Mutating an antibody Fv against a UPF0033 domain protein

The target is a UPF0033 domain-containing protein from Alphaproteobacteria.

Target sequence: MEKTDNETINWFFKLRMSFMTKVVDIIADYVINAEGLLCPMPVLKLAKKATQVEEGAVILLRATDPMSPLDSEHFCGKKGYEFLGVNVQKIENIEVFLIKIRVKNVKK

Starting Fv, with VH and VL each numbered sequentially: VH: QVQLVQSGAEVKKPGSSVKVSCKASGGILSDYEYSWVRQAPGQGLEWMGSIVLLIDYENYAQKFQGRVTITADESTSTAYMELSSLRSEDTAVYYCARNDDNGMSHWGQGTLVTVSS VL: DIQMTQSPSSVSASVGDRVTITCRASQGISIYLNWYQQKPGKAPKLLIYAASNLQSGVPSRFSGSGSGTDFTLTISSLQPEDFATYYCQQPYSGPTFGQGTKVEIK

Structure prediction before any mutation:
Amino acid sequence: MEKTDNETINWFFKLRMSFMTKVVDIIADYVINAEGLLCPMPVLKLAKKATQVEEGAVILLRATDPMSPLDSEHFCGKKGYEFLGVNVQKIENIEVFLIKIRVKNVKK
Amino acid sequence: QVQLVQSGAEVKKPGSSVKVSCKASGGILSDYEYSWVRQAPGQGLEWMGSIVLLIDYENYAQKFQGRVTITADESTSTAYMELSSLRSEDTAVYYCARNDDNGMSHWGQGTLVTVSS
Amino acid sequence: DIQMTQSPSSVSASVGDRVTITCRASQGISIYLNWYQQKPGKAPKLLIYAASNLQSGVPSRFSGSGSGTDFTLTISSLQPEDFATYYCQQPYSGPTFGQGTKVEIK
């Protein structure tokens, strides 16, 4: 079966959401509110914070742009950070993506 | 205070290229999204593309894909837009803008590029 | 690309008039609609973001409304300095601008 980029992204996203539902229990050291912001702003805020925190820190990114989980995972891949996963929270009929990453490979 | 200062007006021949600079002050260049928007004489605004250095993000309008290259040099705090294979319809004022959470909230003064044979 | 269509193309109005400009998106963009003002020879200025929020320093006579595909910019009492061209812009998917609405004061 041949998949388009959108279908592949949707399938991959659904599988990862199911697998990663338990990440809600991981405690974040820092929280970034990027709700209401569009690509590339949520990942830009994540990247800026990641340059300011210690090795092993967990950052929670709150975002409403549905591309944010994929963008964050790609960002982690490029930086060697750990993409811990994403949960979805529904607040007043708006889906909020709760994205957690662990910062790694911090240079001294 | 954010200031965006663009390079001066240019006159170009069809088929050549132009590279417009945008020097930013009031922040670290790599931490922000910079956009390029053009406006032909008597016409509306047209987004060309954007860059965010910190996350290696580039996005180009389909109309300009293959002809426009947006770059930035953090050491000089300068963003650049290069448009190749110029045509007379590329005659326009070219603006750089810095995006914040709200939108394109800071703009350069504009650079007139005239393409004539 | 998401096409943005503004109406009217131009309006001629007197000081104190209420001016309404509409913007229609070719597909749903939720509340992600910005309005810019541009005076002759000058760079655009952000007025309203996310459909209804005034940018800092923008007079309260400007307001925005709408969601989905239909959006409105309103100037409640037109002033001489409001002579300008107004553009809507969606930042939702590859930013695109409306064609502009020129406001002329009589």

Every structure and every effect on binding described here comes from computational prediction, with nothing measured in the lab.

The first mutant, VL Y92T, is predicted to be neutral. Tyrosine and threonine at this CDR-L3 position both rest against the target's Leu38, so the ring seems dispensable for that contact. Elsewhere, VH Tyr57 loses touch with target Cys39. The starting design remains the running best.

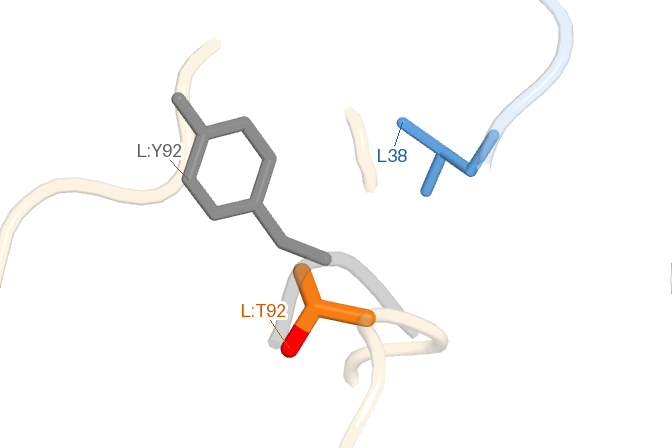
VL Y92T beside target Leu38, with the old side chain in gray, the new one in orange and the target in blue. Throughout, dashed lines are the polar contacts of just the one model drawn; some don't hold up in repeat predictions, and the text doesn't count them.

VH E33L/V52L/I55V comes out behind in the prediction. VH Leu33 adds a contact with target Met41, VH Leu52 reaches target Pro40, and VH Asp56 gains a salt bridge to target Lys78. However, the shorter VH Val55 lets go of target Leu44, as does VH Leu54. Poorer hydrophobic packing around Leu44 may outweigh the gains.

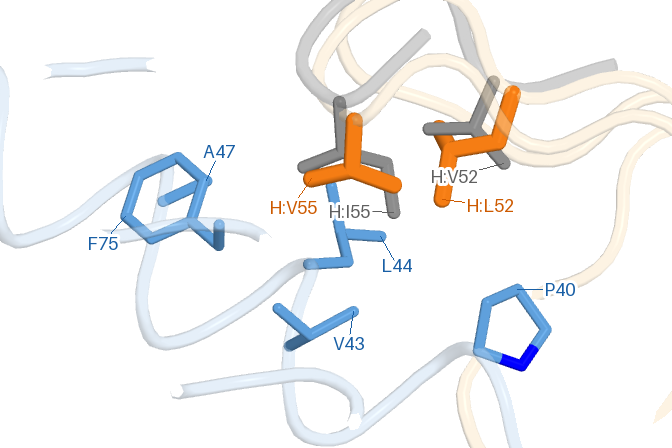
VH I55V and V52L with target Pro40, Val43, Leu44, Ala47 and Phe75.

With VH Y32W/L54Y, predicted affinity decreases sharply. In the running best, VH Tyr32 only grazes target Leu44, while VH Leu54 fits against Leu44, Ala47 and Lys48 on a target helix. A tyrosine may be too bulky for that spot, but the mutant cannot be placed reliably and either mutation could be responsible.

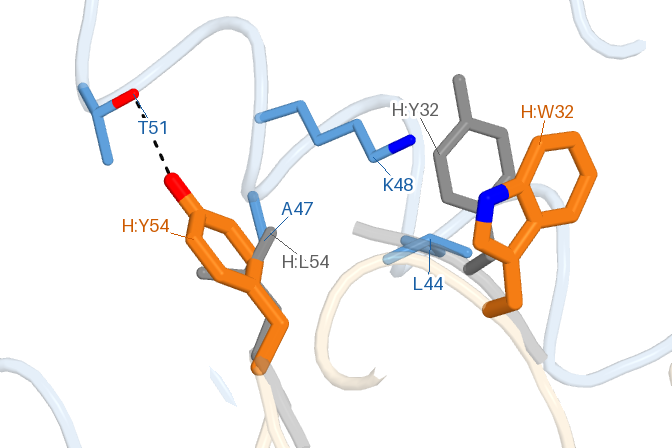
VH L54Y and Y32W with target Leu44, Ala47, Lys48 and Thr51.

VL Y92P is predicted to be deleterious. Proline still touches target Leu38, so the contacts do not explain the drop. Since threonine is tolerated here, proline's constraint on the loop backbone is a likelier cause than its small size.

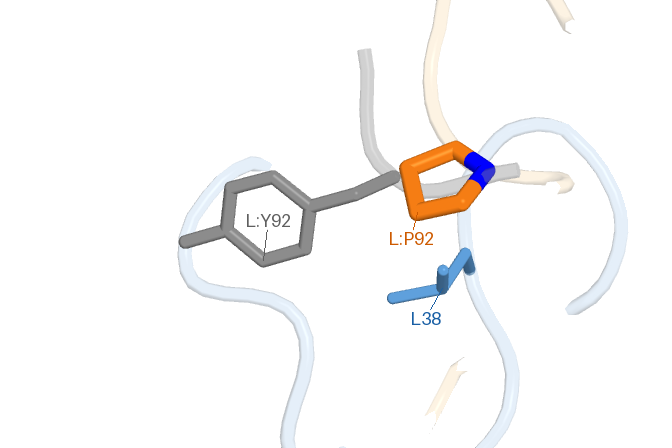
VL Y92P next to target Leu38.

VH Y32F/D100M with VL Y32L comes out far behind in the prediction, and its binding mode is uncertain. The two original VH residues only brush the target, whereas VL Tyr32 lies against Gly36 and Leu38 of a target loop. Losing that ring is a reasonable suspect, though it is not tested alone.

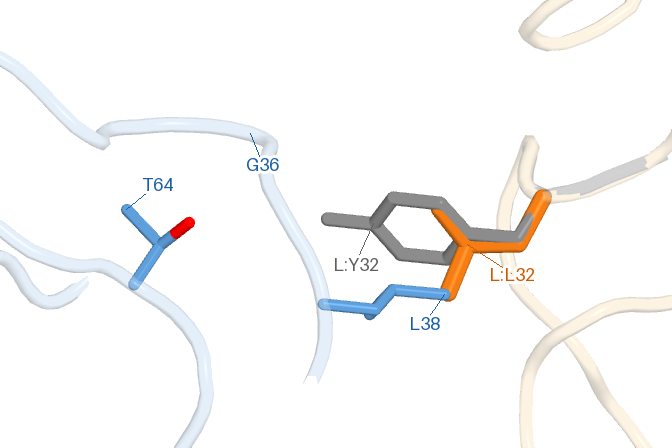
VL Y32L laid onto the earlier design's pose, with target Gly36, Leu38 and Thr64.

VH D31L/E33R/L54Y is predicted to be strongly deleterious. No trustworthy complex emerges, leaving only the old contacts to go on. The mutant removes an acid beside target Lys48, puts a long cation where glutamate meets target Pro40, and again replaces the helix-facing VH Leu54 with tyrosine. Any of these could hurt.

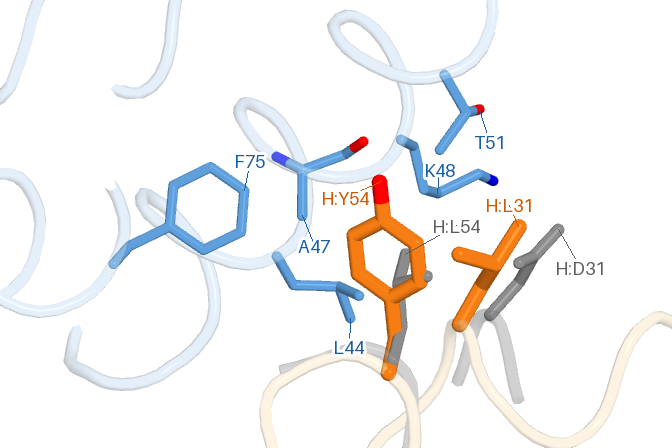
VH L54Y and D31L laid onto the earlier design's pose, with target Leu44, Ala47, Lys48, Thr51 and Phe75.

With VH D31E, predicted affinity increases, and this mutant becomes the running best. Both acids sit against target Lys48 from CDR-H1, so no new partner accounts for the gain. Glutamate's extra methylene may simply let it lie more comfortably along the lysine while keeping the complementary charge.

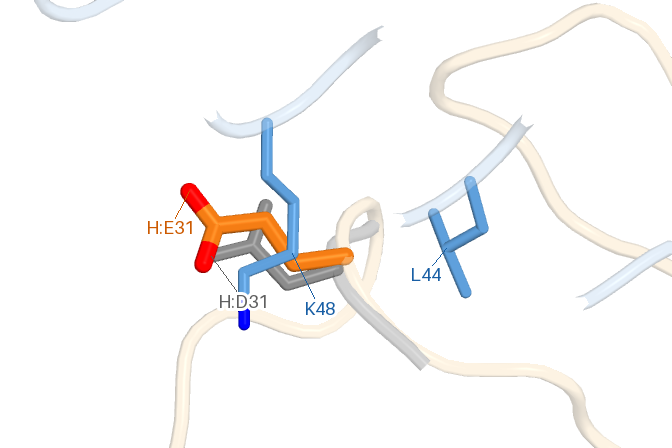
VH D31E with target Leu44 and Lys48.

VH E31D/L54P/D56N falls far behind in the prediction and gives no dependable structure. It undoes the previous gain, removes a negative charge near target Lys78, and swaps VH Leu54 for proline. That swap could both shrink the nonpolar surface offered to the target helix and distort CDR-H2, although its share of the loss is unknown.

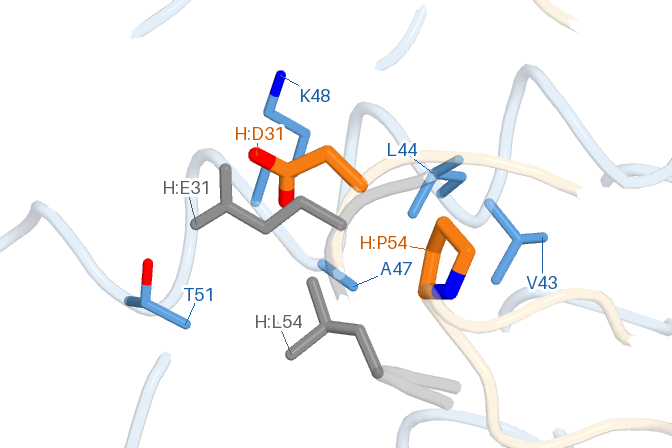
VH L54P and E31D laid onto the earlier design's pose, with target Val43, Leu44, Ala47, Lys48 and Thr51.

For VH V52T with VL Y32M, predicted affinity decreases greatly. VH Thr52 keeps the contact with target Leu44 but brings a hydroxyl to a greasy patch. In the running best, VL Tyr32 hydrogen bonds to the backbone of target Gly36 and packs against both Gly36 and Leu38. Methionine loses that bond and merely skims target Gly36 and Leu37, which again suggests that the tyrosine matters.

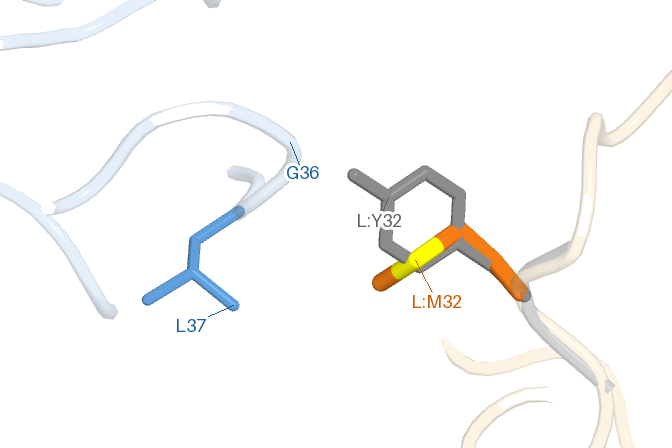
VL Y32M with target Gly36 and Leu37, the old binder laid onto the new pose.

VH V52I/Y57W/D100R is predicted to be highly deleterious. VH Ile52 keeps target Leu44 and joins VH Trp57 on target Pro40, while VH Glu33 loses its contact with that proline. VH Arg100 finds no lasting partner, where aspartate lightly touches target Met41. Crowding around Pro40 is one possible cause, and charge reversal near a lysine-rich target surface is another.

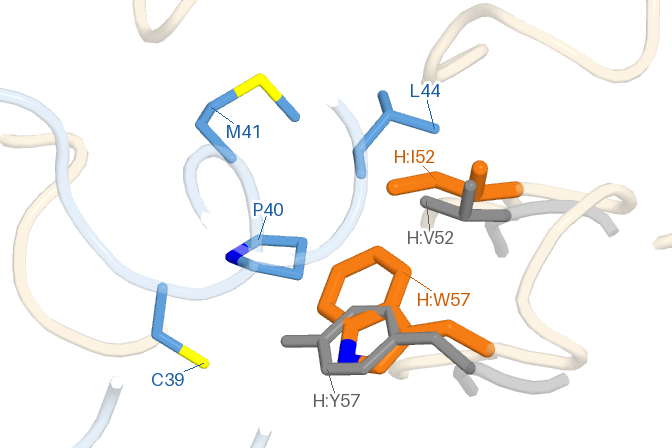
VH V52I and Y57W with target Cys39, Pro40, Met41 and Leu44.

VL I31F comes out level in the prediction and is not kept. Neither side chain engages the target consistently from this CDR-L1 position, which fits the lack of effect.

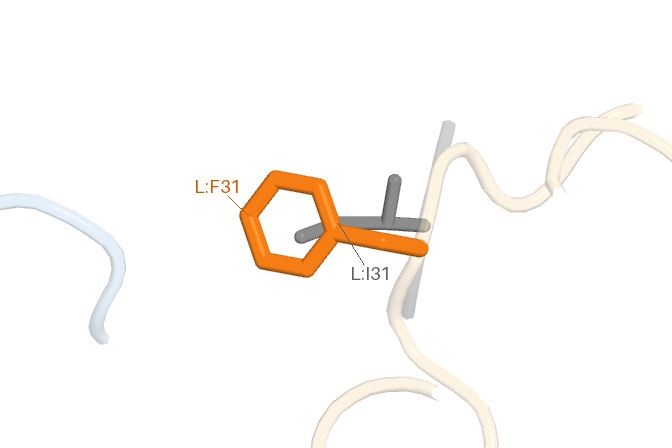
VL I31F, with no target residue near enough to draw.

VH E33M with VL S30I is predicted to be beneficial, and both mutations join VH D31E in the running best. Methionine takes over the contact with target Pro40, which VH Ile55 now reaches too. A flexible nonpolar side chain plausibly suits a proline ring better than a carboxylate does. VL position 30 makes no stable target contact before or after, but an indirect contribution cannot be excluded.

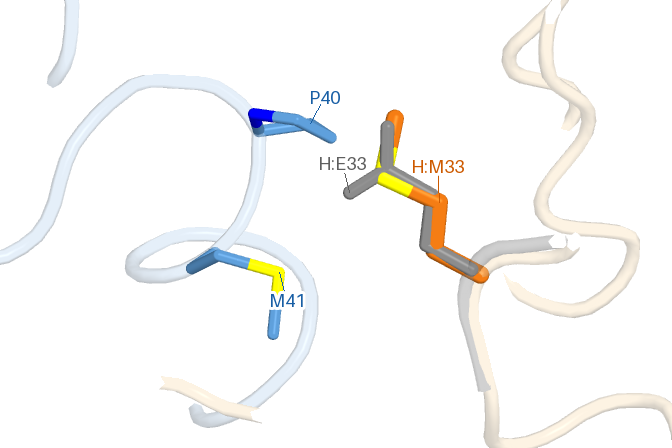
VH E33M with target Pro40 and Met41.

VH Y32W/D101Y leaves predicted affinity about unchanged, so the running best stands. VH Tyr101 keeps target Leu37, spreads over target Met41, Leu44 and Lys45, and hydrogen bonds to target Lys48, while VH Met33 picks up Met41. These gains may just offset the loss of aspartate's salt bridge to Lys45. VH Trp32 stays at the fringe like the tyrosine, and its tolerance here points toward L54Y as the trouble in VH Y32W/L54Y.

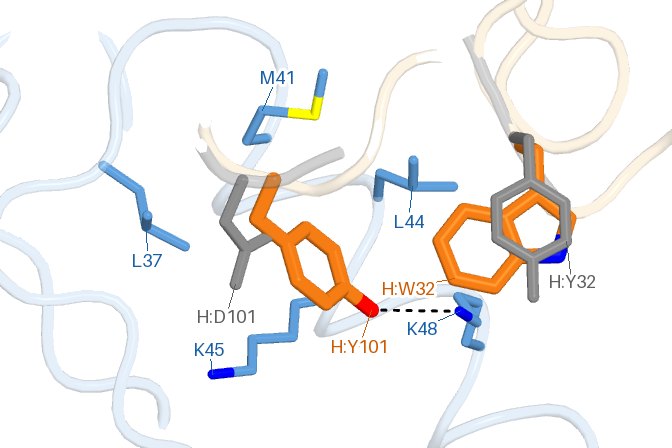
VH D101Y and Y32W with target Leu37, Met41, Leu44, Lys45 and Lys48.

VH Y57Q decreases predicted affinity. The tyrosine rests on target Pro40, a favorable pairing of rings, whereas glutamine hardly reaches it. VH Ile55 also loses target Pro40 and Leu44, and VH Asp56 loses a salt bridge to target Lys78, so the aromatic ring probably helps seat its CDR-H2 neighbors.

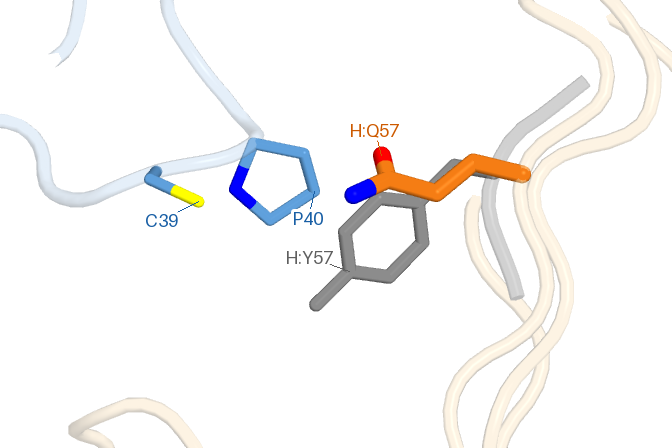
VH Y57Q with target Cys39 and Pro40.

VH V52I/G103A/S105A comes out ahead in the prediction and becomes the running best. VH Ile52 holds target Leu44 with a slightly larger side chain, suggesting that V52I alone does not explain the earlier result for VH V52I/Y57W/D100R. Neither alanine settles against the target, but VH Asn102 now packs against target Leu38 and hydrogen bonds to its backbone, and VH Met33 gains target Met41. The alanines may steady CDR-H3 in a useful shape, though credit cannot be divided among the three mutations.

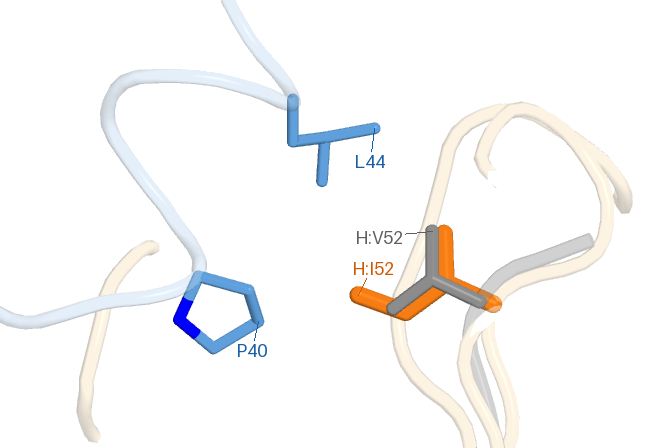
VH V52I with target Pro40 and Leu44.

VH D100E with VL I31F is predicted to be neutral and is not carried forward. Neither acid at VH position 100 has a persistent target partner, and VL Phe31 gains only a glancing contact with target Gly36.

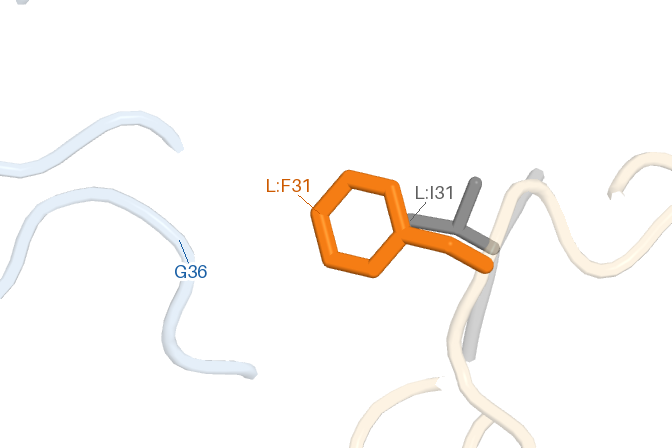
VL I31F near target Gly36.

VL L33V makes essentially no difference to the prediction, and the running best is unchanged. Neither leucine nor valine maintains contact with the target, so this conservative swap appears to lie outside the interface.

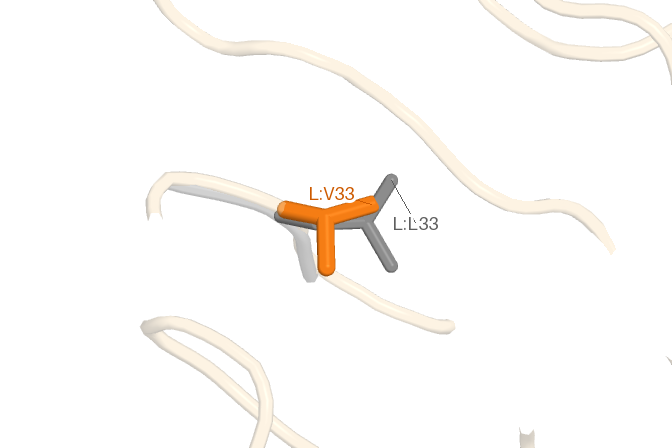
VL L33V, with no target residue close enough to show.

The best design overall carries VH D31E/E33M/V52I/G103A/S105A and VL S30I. It comes out far ahead of the start in the prediction, with a confidently modelled interface.

Final sequence: VH: QVQLVQSGAEVKKPGSSVKVSCKASGGILSEYMYSWVRQAPGQGLEWMGSIILLIDYENYAQKFQGRVTITADESTSTAYMELSSLRSEDTAVYYCARNDDNAMAHWGQGTLVTVSS VL: DIQMTQSPSSVSASVGDRVTITCRASQGIIIYLNWYQQKPGKAPKLLIYAASNLQSGVPSRFSGSGSGTDFTLTISSLQPEDFATYYCQQPYSGPTFGQGTKVEIK

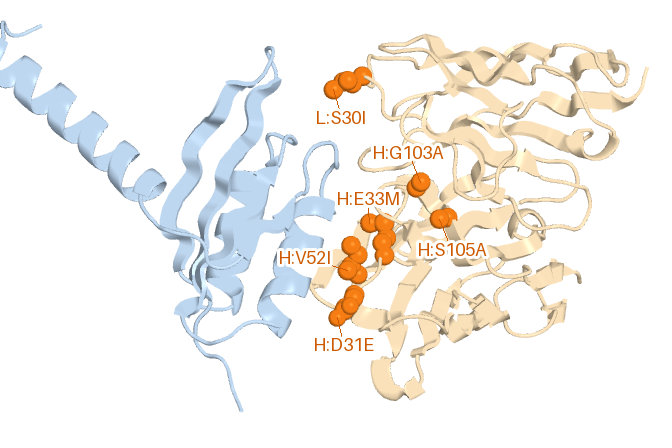
The whole final complex, with the target in pale blue, the binder in pale orange and side chains that differ from the start as orange spheres.

For this target, the predictions favor nonpolar cover over Pro40, Met41 and the helix face around Leu44. VH Met33 and an aromatic ring at VH position 57 meet target Pro40, while the aliphatic VH Ile52, Leu54 and Ile55 surround target Leu44 and extend to target Ala47 and Phe75. Acids suit the neighboring lysines, with VH Glu31 against target Lys48 and VH Asp101 paired with target Lys45, although tyrosine appears tolerated at VH position 101. On the target's Gly36 to Leu38 loop, the models favor packing plus backbone hydrogen bonds from VL Tyr32 and VH Asn102, with tyrosine or threonine at VL position 92.

The predictions argue most directly against proline at VL position 92 and glutamine at VH position 57. Replacing VH Leu54 or VL Tyr32, or putting arginine at VH position 33 or 100, also looks risky, though that evidence comes only from combined mutations.